Fitting an antibody to a bacterial heavy-metal-associated domain

How can an antibody grip a surface that offers so few large side chains? The target is a bacterial heavy-metal-associated domain-containing protein, and the site is mostly helical, made largely of glycine, alanine and branched nonpolar residues, with little charge. Every structure and binding effect described here is predicted by computer, and none is measured in a laboratory.

Target sequence: MTVDIKSKSIMCSGCAQTITKALMGVIGVKSVSVDVPKKTVTVDFDERTTSELVLRTVMIGAGYPPDA

Starting antibody Fv: VH: EVQLVESGGGLIQPGGSLRLSCAASGLTFDLDFMSWVRQAPGKGLEWVSVLSFVGRINYAGSVKGRFTISRDNSKNTLYLQMNSLRAEDTAVYYCARLDLRTLPAVWGQGTTVTVSS VL: DIQMTQSPSSLSASVGDRVTITCRASQSIREALNWYQQKPGKAPKLLIYAASKLKSGVPSRFSGSGSGTDFTLTISSLQPEDFATYYCQQLGYLMSWTFGPGTKVDIK

Modelled complex:
Amino acid sequence: MTVDIKSKSIMCSGCAQTITKALMGVIGVKSVSVDVPKKTVTVDFDERTTSELVLRTVMIGAGYPPDA
Amino acid sequence: EVQLVESGGGLIQPGGSLRLSCAASGLTFDLDFMSWVRQAPGKGLEWVSVLSFVGRINYAGSVKGRFTISRDNSKNTLYLQMNSLRAEDTAVYYCARLDLRTLPAVWGQGTTVTVSS
Amino acid sequence: DIQMTQSPSSLSASVGDRVTITCRASQSIREALNWYQQKPGKAPKLLIYAASKLKSGVPSRFSGSGSGTDFTLTISSLQPEDFATYYCQQLGYLMSWTFGPGTKVDIK
């Protein structure tokens, strides 16, 4: 399953690396890509193992709260 | 399963300082939030502070500037340094942990802080 | 900050009654809501997480529903051990994990 999560806090490649490291630590995440100009995180994950709620919570904890 | 044990509560005069500890035992964790939550006598639950797995911190407005949350990973221990204590800080202080792998929050049994002349 | 309200503030009910407690957030929190039970002198006990997911070991008479701003905890058939205070907690907004004011449930 693939989801896009926007966060206006995404400003640079350092942000992208921090977000990617945090999300790749979640069991069930297959891949993470970050589009810095679009401020969008794309996550491919196993929806039986994890959820968008978990991914959004990880982004909050990492310092990149998703847009509402 | 993680178990949490709070300590360091006691009786202190207004303006005093106290350091609470929360020792975690069981499996280690890498995607967690740690929190202090308090409950004044006869009152509801009030979050005090939250610490993320990358060291991000937030405080309730009532304690900001007086309380400092910290973590020592080598001791698997969470701390709450409480300075400039006031009578309204009198409460049971709970340590709580949210593990993003398992999701359910775990709570300690609490430690009591009484701020009184 | 997100304010959380609960209704009712207290209620009395008989064993076997269906009990409904509501919680409202001042802004959308999606499904980032927990429900807790607290008995006097004890730490809070998690019942429901992610708005509707039952924690392992919690009796199936407890259920949660809702998303966005309006949430409900239901006890389908009240038991004597369910005498407690129930709190909702939001977990999704800027690490500002606020609680509702609580709902006290007394058994007649």
């Amino acid at each position: 399953m693939t989801v896009d999560i926007k966060s206006k806090s995404i400003m640079c490649s350092g942000c992208a690396q921090t977000i990617t490291k945090a999300l790749m630590g979640v069991i069930g995440v297959k891949s993470v890509s970050v589009d810095v100009p679009k401020k969008t995180v794309t996550v491919d994950f196993d929806e039986r193992t994890t959820s968008e709620l978990v991914l959004r919570t990880v982004m909050i904890g990492a310092g990149y709260p998703p847009d509402a | 399963e993680v178990q949490l044990v709070e300590s360091g509560g006691g009786l202190i005069q207004p303006g005093g300082s106290l350091r609470l500890s929360c020792a975690a035992s069981g499996l280690t964790f890498d995607l967690d939030f740690m929190s202090w939550v308090r409950q004044a006598p006869g009152k509801g639950l009030e979050w005090v502070s939250v610490l993320s797995f990358v060291g991000r911190i937030n405080y309730a407005g009532s304690v900001k500037g007086r309380f400092t949350i910290s973590r020592d990973n080598s001791k698997n221990t969470l701390y709450l340094q409480m300075n400039s204590l006031r009578a309204e800080d009198t409460a049971v202080y709970y340590c709580a942990r949210l593990d993003l792998r398992t999701l359910p929050a775990v709570w300690g049994q609490g430690t009591t802080v009484t701020v009184s002349s | 900050d997100i304010q959380m309200t609960q209704s009712p503030s207290s209620l009395s009910a008989s064993v076997g009654d269906r009990v409904t407690i509501t919680c409202r957030a001042s802004q959308s929190i999606r499904e980032a809501l927990n429900w807790y039970q607290q008995k006097p002198g004890k730490a809070p006990k998690l019942l429901i997480y992610a708005a509707s997911k039952l924690k392992s070991g919690v009796p199936s008479r407890f259920s949660g529903s809702g998303s966005g701003t309006d949430f409900t905890l239901t006890i389908s058939s009240l038991q004597p051990e369910d005498f407690a205070t129930y709190y909702c907690q939001q977990l999704g907004y800027l690490m500002s994990w606020t609680f509702g004011p609580g709902t006290k449930v007394d058994i007649k």

HC and LC mark the antibody's heavy and light chains, each numbered sequentially. Every mutant is made from, and compared with, the best design so far, called the reference. The starting antibody is the first reference.

Mutant 1. HC Phe53 in CDR-H2 lies against target Val58, Gly61 and Ala62, while HC Leu103 in CDR-H3 meets target Val54. What follows from HC Phe53Met with HC Leu103Val? Result: Predicted binding is much weaker. No reliable bound structure emerges, so the new contacts are unknown. Losing a flat ring or shortening the leucine could each loosen the packing.

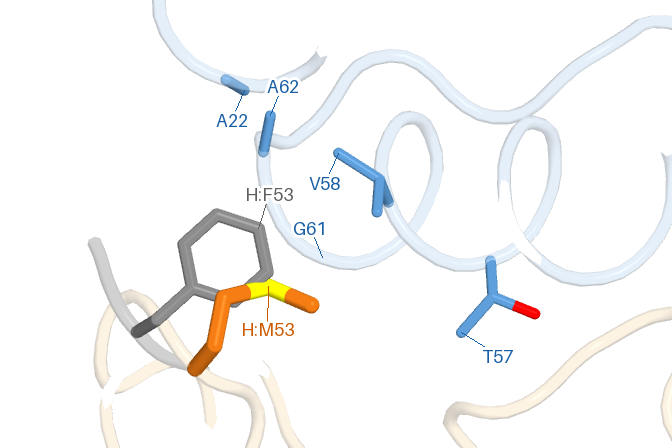
HC Phe53Met is shown with target Ala22, Thr57, Val58, Gly61 and Ala62, with the old side chain gray, the new one orange and the target residues blue. In every panel, a dashed line is a polar contact in that particular model; the text counts only contacts that most of the models share.

Mutant 2. HC Phe33 in CDR-H1 covers target Thr57 and Gly61, and LC Arg30 in CDR-L1 rests against target Arg56 despite their like charges. How does HC Phe33Leu with LC Arg30Lys fare? Result: The pair weakens predicted binding, and the complex cannot be placed with confidence. Lysine keeps the positive charge, so the lost ring is a plausible cause, though the two effects cannot be separated.

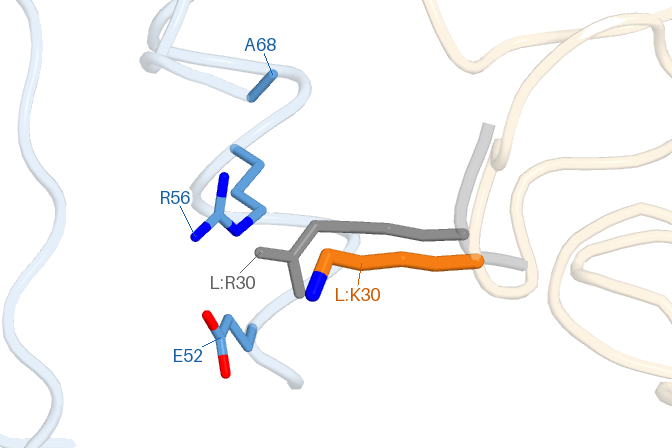
LC Arg30Lys is shown with target Glu52, Arg56 and Ala68.

Mutant 3. What does HC Phe33Tyr do alone, adding a hydroxyl to the ring over target Thr57 and Gly61? Result: Predicted binding becomes far weaker, with no dependable pose. The ring probably sits where a hydroxyl finds either too little room or no hydrogen-bond partner.

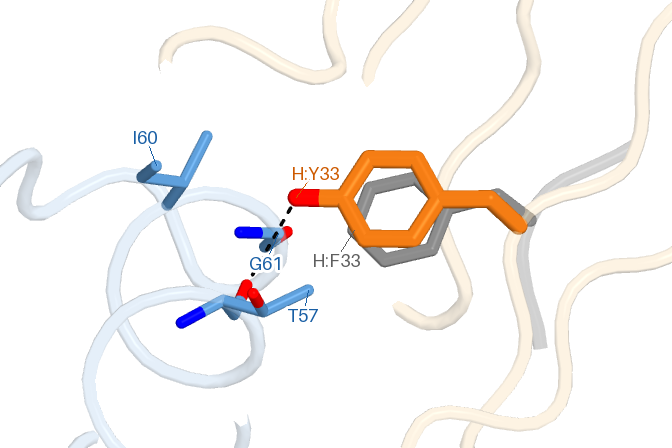
HC Phe33Tyr is shown with target Thr57, Ile60 and Gly61.

Mutant 4. HC Ile57 in CDR-H2 has no lasting contact with the target, and HC Arg101 in CDR-H3 only grazes target Gly25 and Ile27. What comes of HC Ile57Pro with HC Arg101Gly? Result: Predicted binding is stronger, and this mutant becomes the reference. HC Pro57 makes no consistent contact and HC Gly101 just brushes target Val54, but LC Met95 now settles against target Ile60. Proline restricts a backbone and glycine frees it, so altered loop shapes may reseat the antibody. Neither substitution can be credited alone.

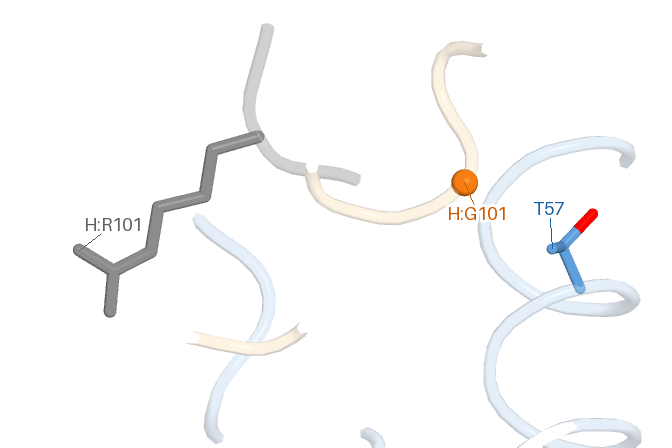
HC Arg101Gly is shown with target Thr57, with the old binder laid onto the new pose.

Mutant 5. In this reference HC Phe53 touches target Ala22 as well as Val58, Gly61 and Ala62, while HC Thr102 in CDR-H3 has no regular partner. What happens with HC Phe53Leu and HC Thr102Tyr? Result: Binding is predicted to be much weaker, and no trustworthy pose is found. Leucine is nonpolar but may cover this patch less well than a ring. The bulky tyrosine could also disturb its loop.

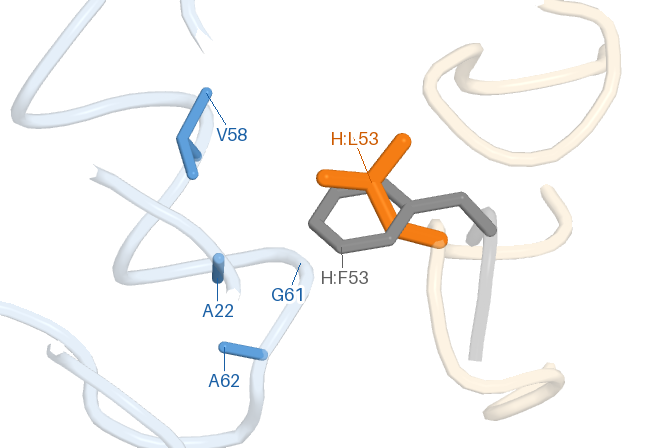
HC Phe53Leu is shown with target Ala22, Val58, Gly61 and Ala62.

Mutant 6. HC Leu31 in CDR-H1 lies on target Gly25 and Val26, and HC Phe53 spans the patch from target Ala22 to Ala62. What is the effect of HC Leu31Asp with HC Phe53Ile? Result: Predicted binding weakens sharply, leaving the bound arrangement uncertain. Aspartate would be costly to bury against a nonpolar surface, but the missing ring might suffice to explain the loss.

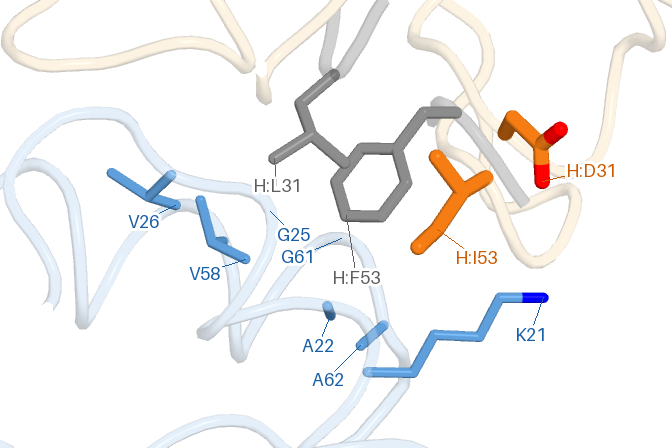
HC Phe53Ile and HC Leu31Asp are shown with target Lys21, Ala22, Gly25, Val26, Val58, Gly61 and Ala62.

Mutant 7. HC Ser52 in CDR-H2 touches target Gly61 and hydrogen-bonds to its backbone, while LC Tyr93 in CDR-L3 contacts target Ala68. How does HC Ser52Met with LC Tyr93Leu compare? Result: Much weaker binding is predicted, without a reliable structure. Methionine lacks serine's hydroxyl and needs more space, which probably spoils a close approach to the target backbone. Removing the tyrosine may contribute too.

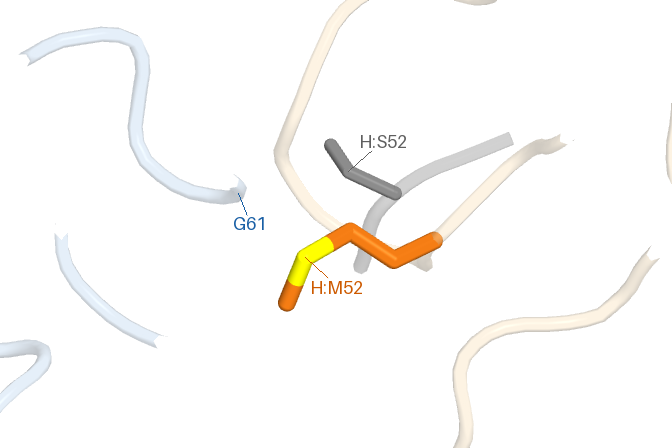
HC Ser52Met is shown with target Gly61, with the mutant laid onto the earlier design's pose.

Mutant 8. LC Gly92 in CDR-L3 only skims target Ile60. What happens when LC Gly92Met gives it a long nonpolar side chain? Result: Predicted binding is far weaker, and the new contacts cannot be established. The loop may need a backbone shape that glycine adopts easily, or there may be no room for a side chain.

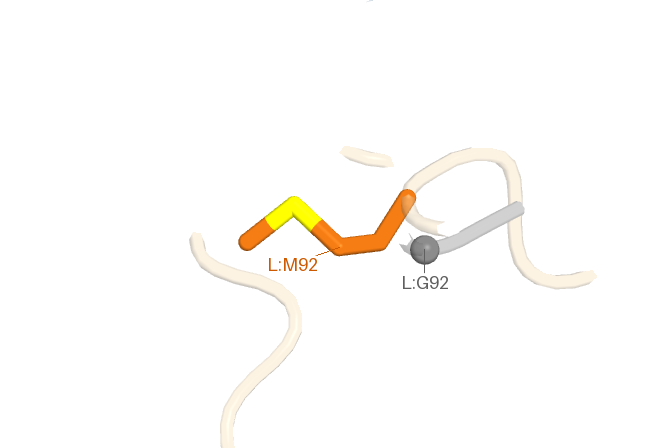
LC Gly92Met is shown with no target residue close enough to be drawn.

Mutant 9. What does HC Phe53Ile do by itself, replacing the ring on target Ala22, Val58, Gly61 and Ala62? Result: It makes predicted binding much weaker, with no dependable pose. Mutant 6 therefore says little about its aspartate. A flat ring probably lies across these small residues better than a branched chain does, which also fits mutants 1 and 5.

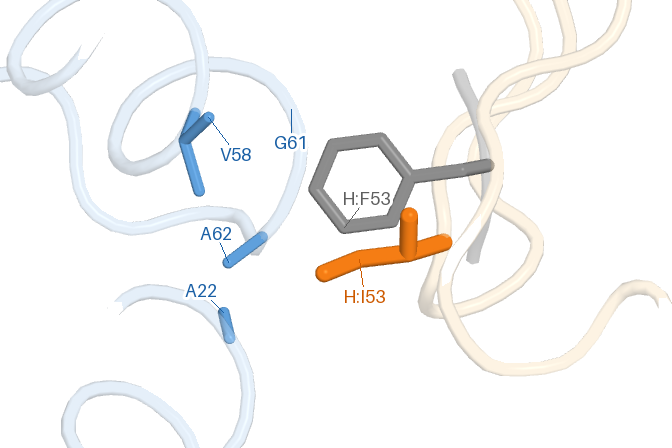
HC Phe53Ile is shown with target Ala22, Val58, Gly61 and Ala62.

Mutant 10. Neither HC Phe29 in CDR-H1 nor LC Leu94 in CDR-L3 keeps a steady hold on the target in the reference. What follows from HC Phe29Tyr with LC Leu94Tyr? Result: The pair strengthens predicted binding, and both substitutions pass into the reference. HC Tyr29 hydrogen-bonds to the backbone of target Gly25 and Ile27 and leans on Ile27, while LC Tyr94 has no consistent contact. Pairing a hydroxyl with exposed backbone is the likely gain, although it is not tested alone.

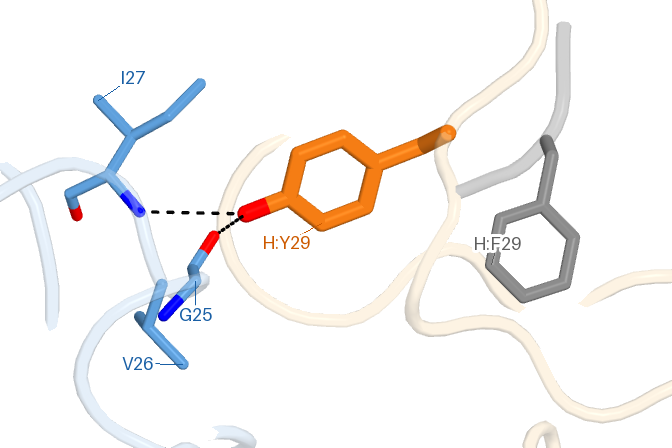
HC Phe29Tyr is shown with target Gly25, Val26 and Ile27, with the old binder laid onto the new pose.

Mutant 11. LC Arg30 sits against the like-charged target Arg56, and LC Ala32, also in CDR-L1, scarcely reaches target Leu53. What do LC Arg30Trp and LC Ala32Leu do together? Result: Predicted binding is weaker. The tryptophan meets target Glu52, Leu53 and Arg56, and the leucine meets Leu53. However, HC Tyr29 loses its hydrogen bond to target Gly25, and LC Met95 leaves target Ile60. The added bulk may tilt the antibody, gaining local contacts at the expense of others.

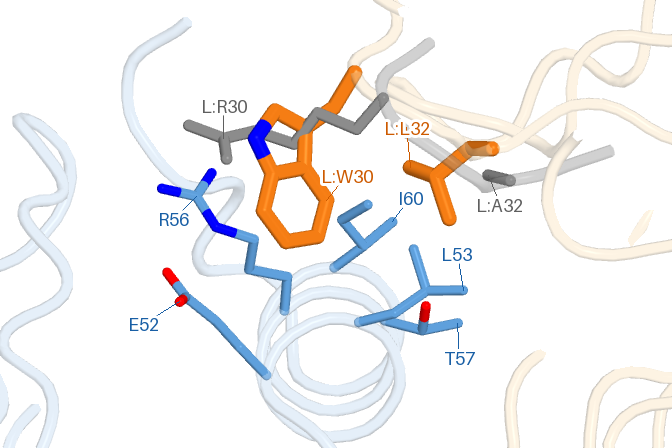
LC Arg30Trp and LC Ala32Leu are shown with target Glu52, Leu53, Arg56, Thr57 and Ile60.

Mutant 12. With LC Arg30 against target Arg56 and LC Gly92 grazing target Ile60, what comes of LC Arg30Lys plus LC Gly92Asp? Result: Binding is predicted to be far weaker. Lysine keeps the contact and the like-charge pairing, and aspartate still only grazes Ile60, so the contacts do not explain the loss. Mutant 8 makes the missing glycine a reasonable suspect.

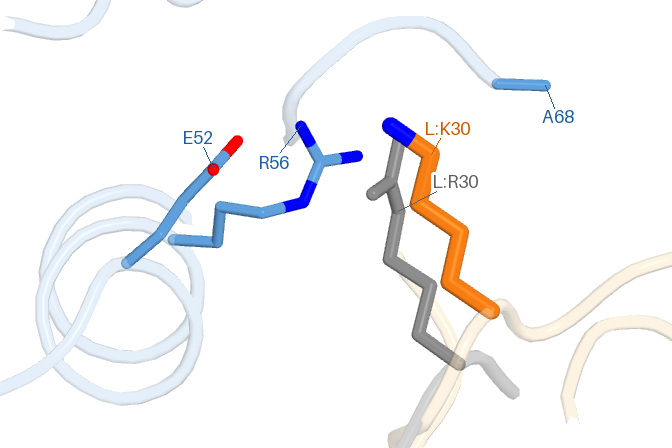
LC Arg30Lys is shown with target Glu52, Arg56 and Ala68.

Mutant 13. How does LC Gly92Leu fare, placing a branched side chain where glycine lightly touches target Ile60? Result: Predicted binding weakens greatly. The leucine merely brushes target Leu53, while HC Leu100 loses its contact with target Thr57 and LC Arg30 its packing against target Arg56. A side chain here seems to unsettle both antibody chains while adding little of its own.

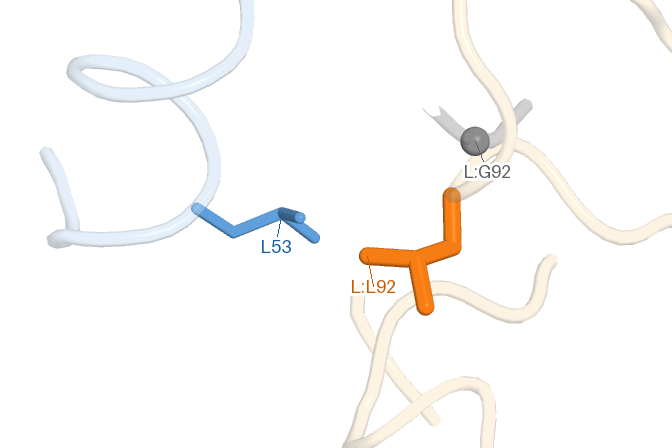
LC Gly92Leu is shown with target Leu53.

Mutant 14. HC Phe53 covers target Ala22, Val58, Gly61 and Ala62, and HC Leu100 in CDR-H3 rests on target Thr57 and Val58. What is the effect of HC Phe53Tyr with HC Leu100Val? Result: Weaker binding is predicted. The tyrosine hydrogen-bonds to the backbone of target Val58 and Ala62 but gives up Ala22, and HC Tyr29 loses its bond to target Gly25. Valine keeps the leucine's partners. The hydroxyl may displace the ring, or the shorter valine may fit less snugly, outweighing the new hydrogen bonds.

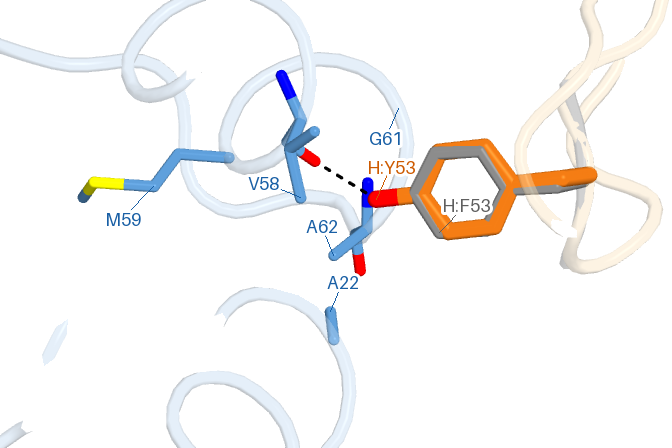
HC Phe53Tyr is shown with target Ala22, Val58, Met59, Gly61 and Ala62.

Mutant 15. HC Leu100 lies on target Thr57 and Val58, and LC Gly92 skims target Ile60. What happens with HC Leu100Pro and LC Gly92Arg? Result: Predicted binding is much weaker, and no reliable complex emerges. Proline could distort CDR-H3, though the other replacements of LC Gly92 suggest that arginine alone might be enough.

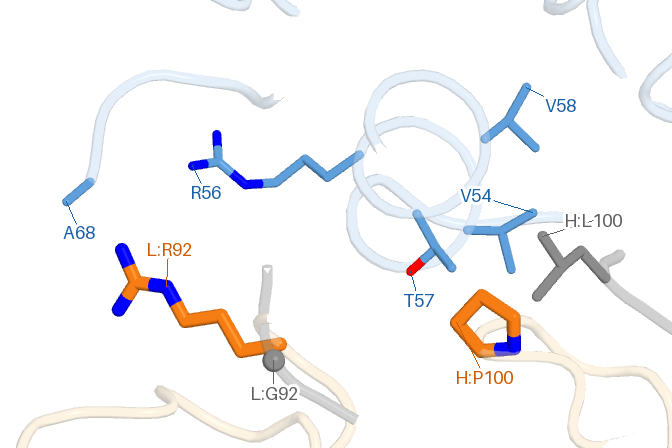
HC Leu100Pro and LC Gly92Arg are shown with target Val54, Arg56, Thr57, Val58 and Ala68, with the mutant laid onto the earlier design's pose.

Mutant 16. LC Leu91 in CDR-L3 makes no lasting contact with the target. What does LC Leu91Phe do? Result: Predicted binding is stronger, and this mutant becomes the reference. The ring lies against target Leu53 and Thr57. The gain belongs to this single substitution, probably because phenylalanine reaches helix surface that leucine leaves uncovered.

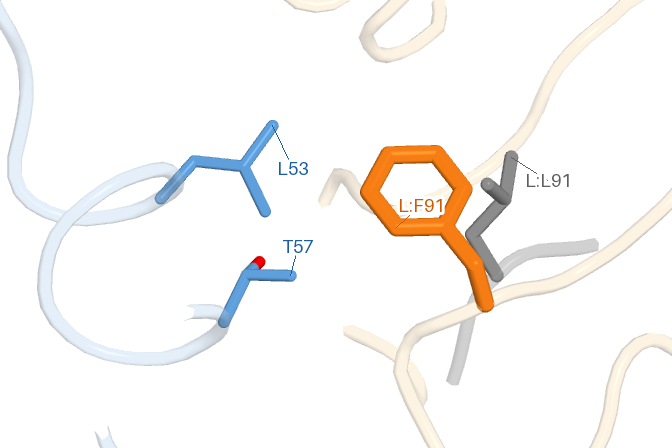
LC Leu91Phe is shown with target Leu53 and Thr57.

Mutant 17. LC Gly92 still grazes target Ile60 but now has phenylalanine as its neighbor. How does LC Gly92Leu fare in this setting? Result: Once again, predicted binding is far weaker. The leucine only brushes target Thr57 and Ile60. The reference's salt bridge from LC Arg30 to target Glu52 disappears, as does the contact of LC Tyr94 with target Pro65. The loop appears to need glycine with either neighbor.

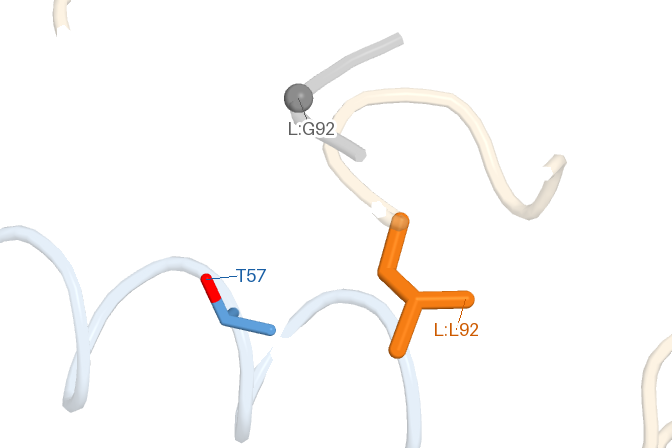
LC Gly92Leu is shown with target Thr57, with the old binder laid onto the new pose.

The best design is mutant 16, which carries HC Phe29Tyr, HC Ile57Pro, HC Arg101Gly, LC Leu91Phe and LC Leu94Tyr. Its predicted binding is much stronger than that of the starting antibody, and its interface is modelled with confidence.

Final sequence: VH: EVQLVESGGGLIQPGGSLRLSCAASGLTYDLDFMSWVRQAPGKGLEWVSVLSFVGRPNYAGSVKGRFTISRDNSKNTLYLQMNSLRAEDTAVYYCARLDLGTLPAVWGQGTTVTVSS VL: DIQMTQSPSSLSASVGDRVTITCRASQSIREALNWYQQKPGKAPKLLIYAASKLKSGVPSRFSGSGSGTDFTLTISSLQPEDFATYYCQQFGYYMSWTFGPGTKVDIK

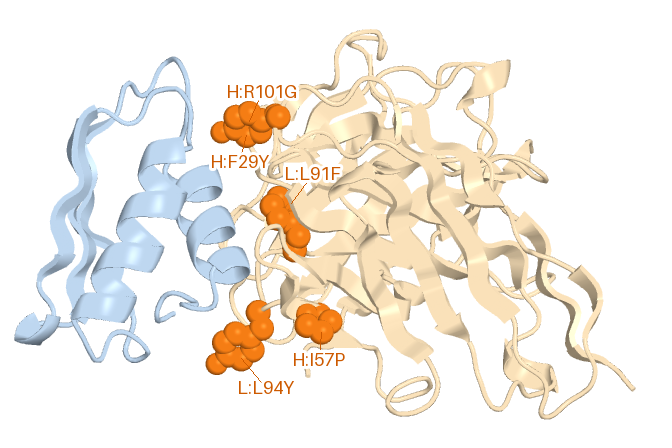
The whole final complex is shown with the target pale blue, the binder pale orange and the side chains that differ from the start as orange spheres.

Against this target, the predictions favor flat, nonpolar rings laid along the helical surface: HC Phe53 over target Ala22, Val58, Gly61 and Ala62, HC Phe33 over target Thr57, Ile60 and Gly61, and LC Phe91 over target Leu53 and Thr57. Aliphatic side chains at HC Leu31, Val54, Leu100 and Leu103 fill in around them, although none is tested alone.

The favored hydroxyls meet target backbone, with the small HC Ser52 at target Gly61 and the longer HC Tyr29 at target Gly25. Toward the edges, LC Arg30 pairs with target Glu52, LC Tyr94 rests on target Pro65 and HC Arg56 touches target Gly63. Loop shape appears to matter as well, since HC Pro57 and HC Gly101 are favored as a pair despite making little contact.

The predictions argue against replacing LC Gly92, exchanging the HC Phe53 ring for a nonaromatic chain, or adding a hydroxyl to HC Phe33. Less certainly, because the evidence comes from paired substitutions, they also disfavor tyrosine at HC position 53, bulk at HC position 52, and large nonpolar residues at LC positions 30 and 32 together. A new contact should always be weighed against the ones it displaces.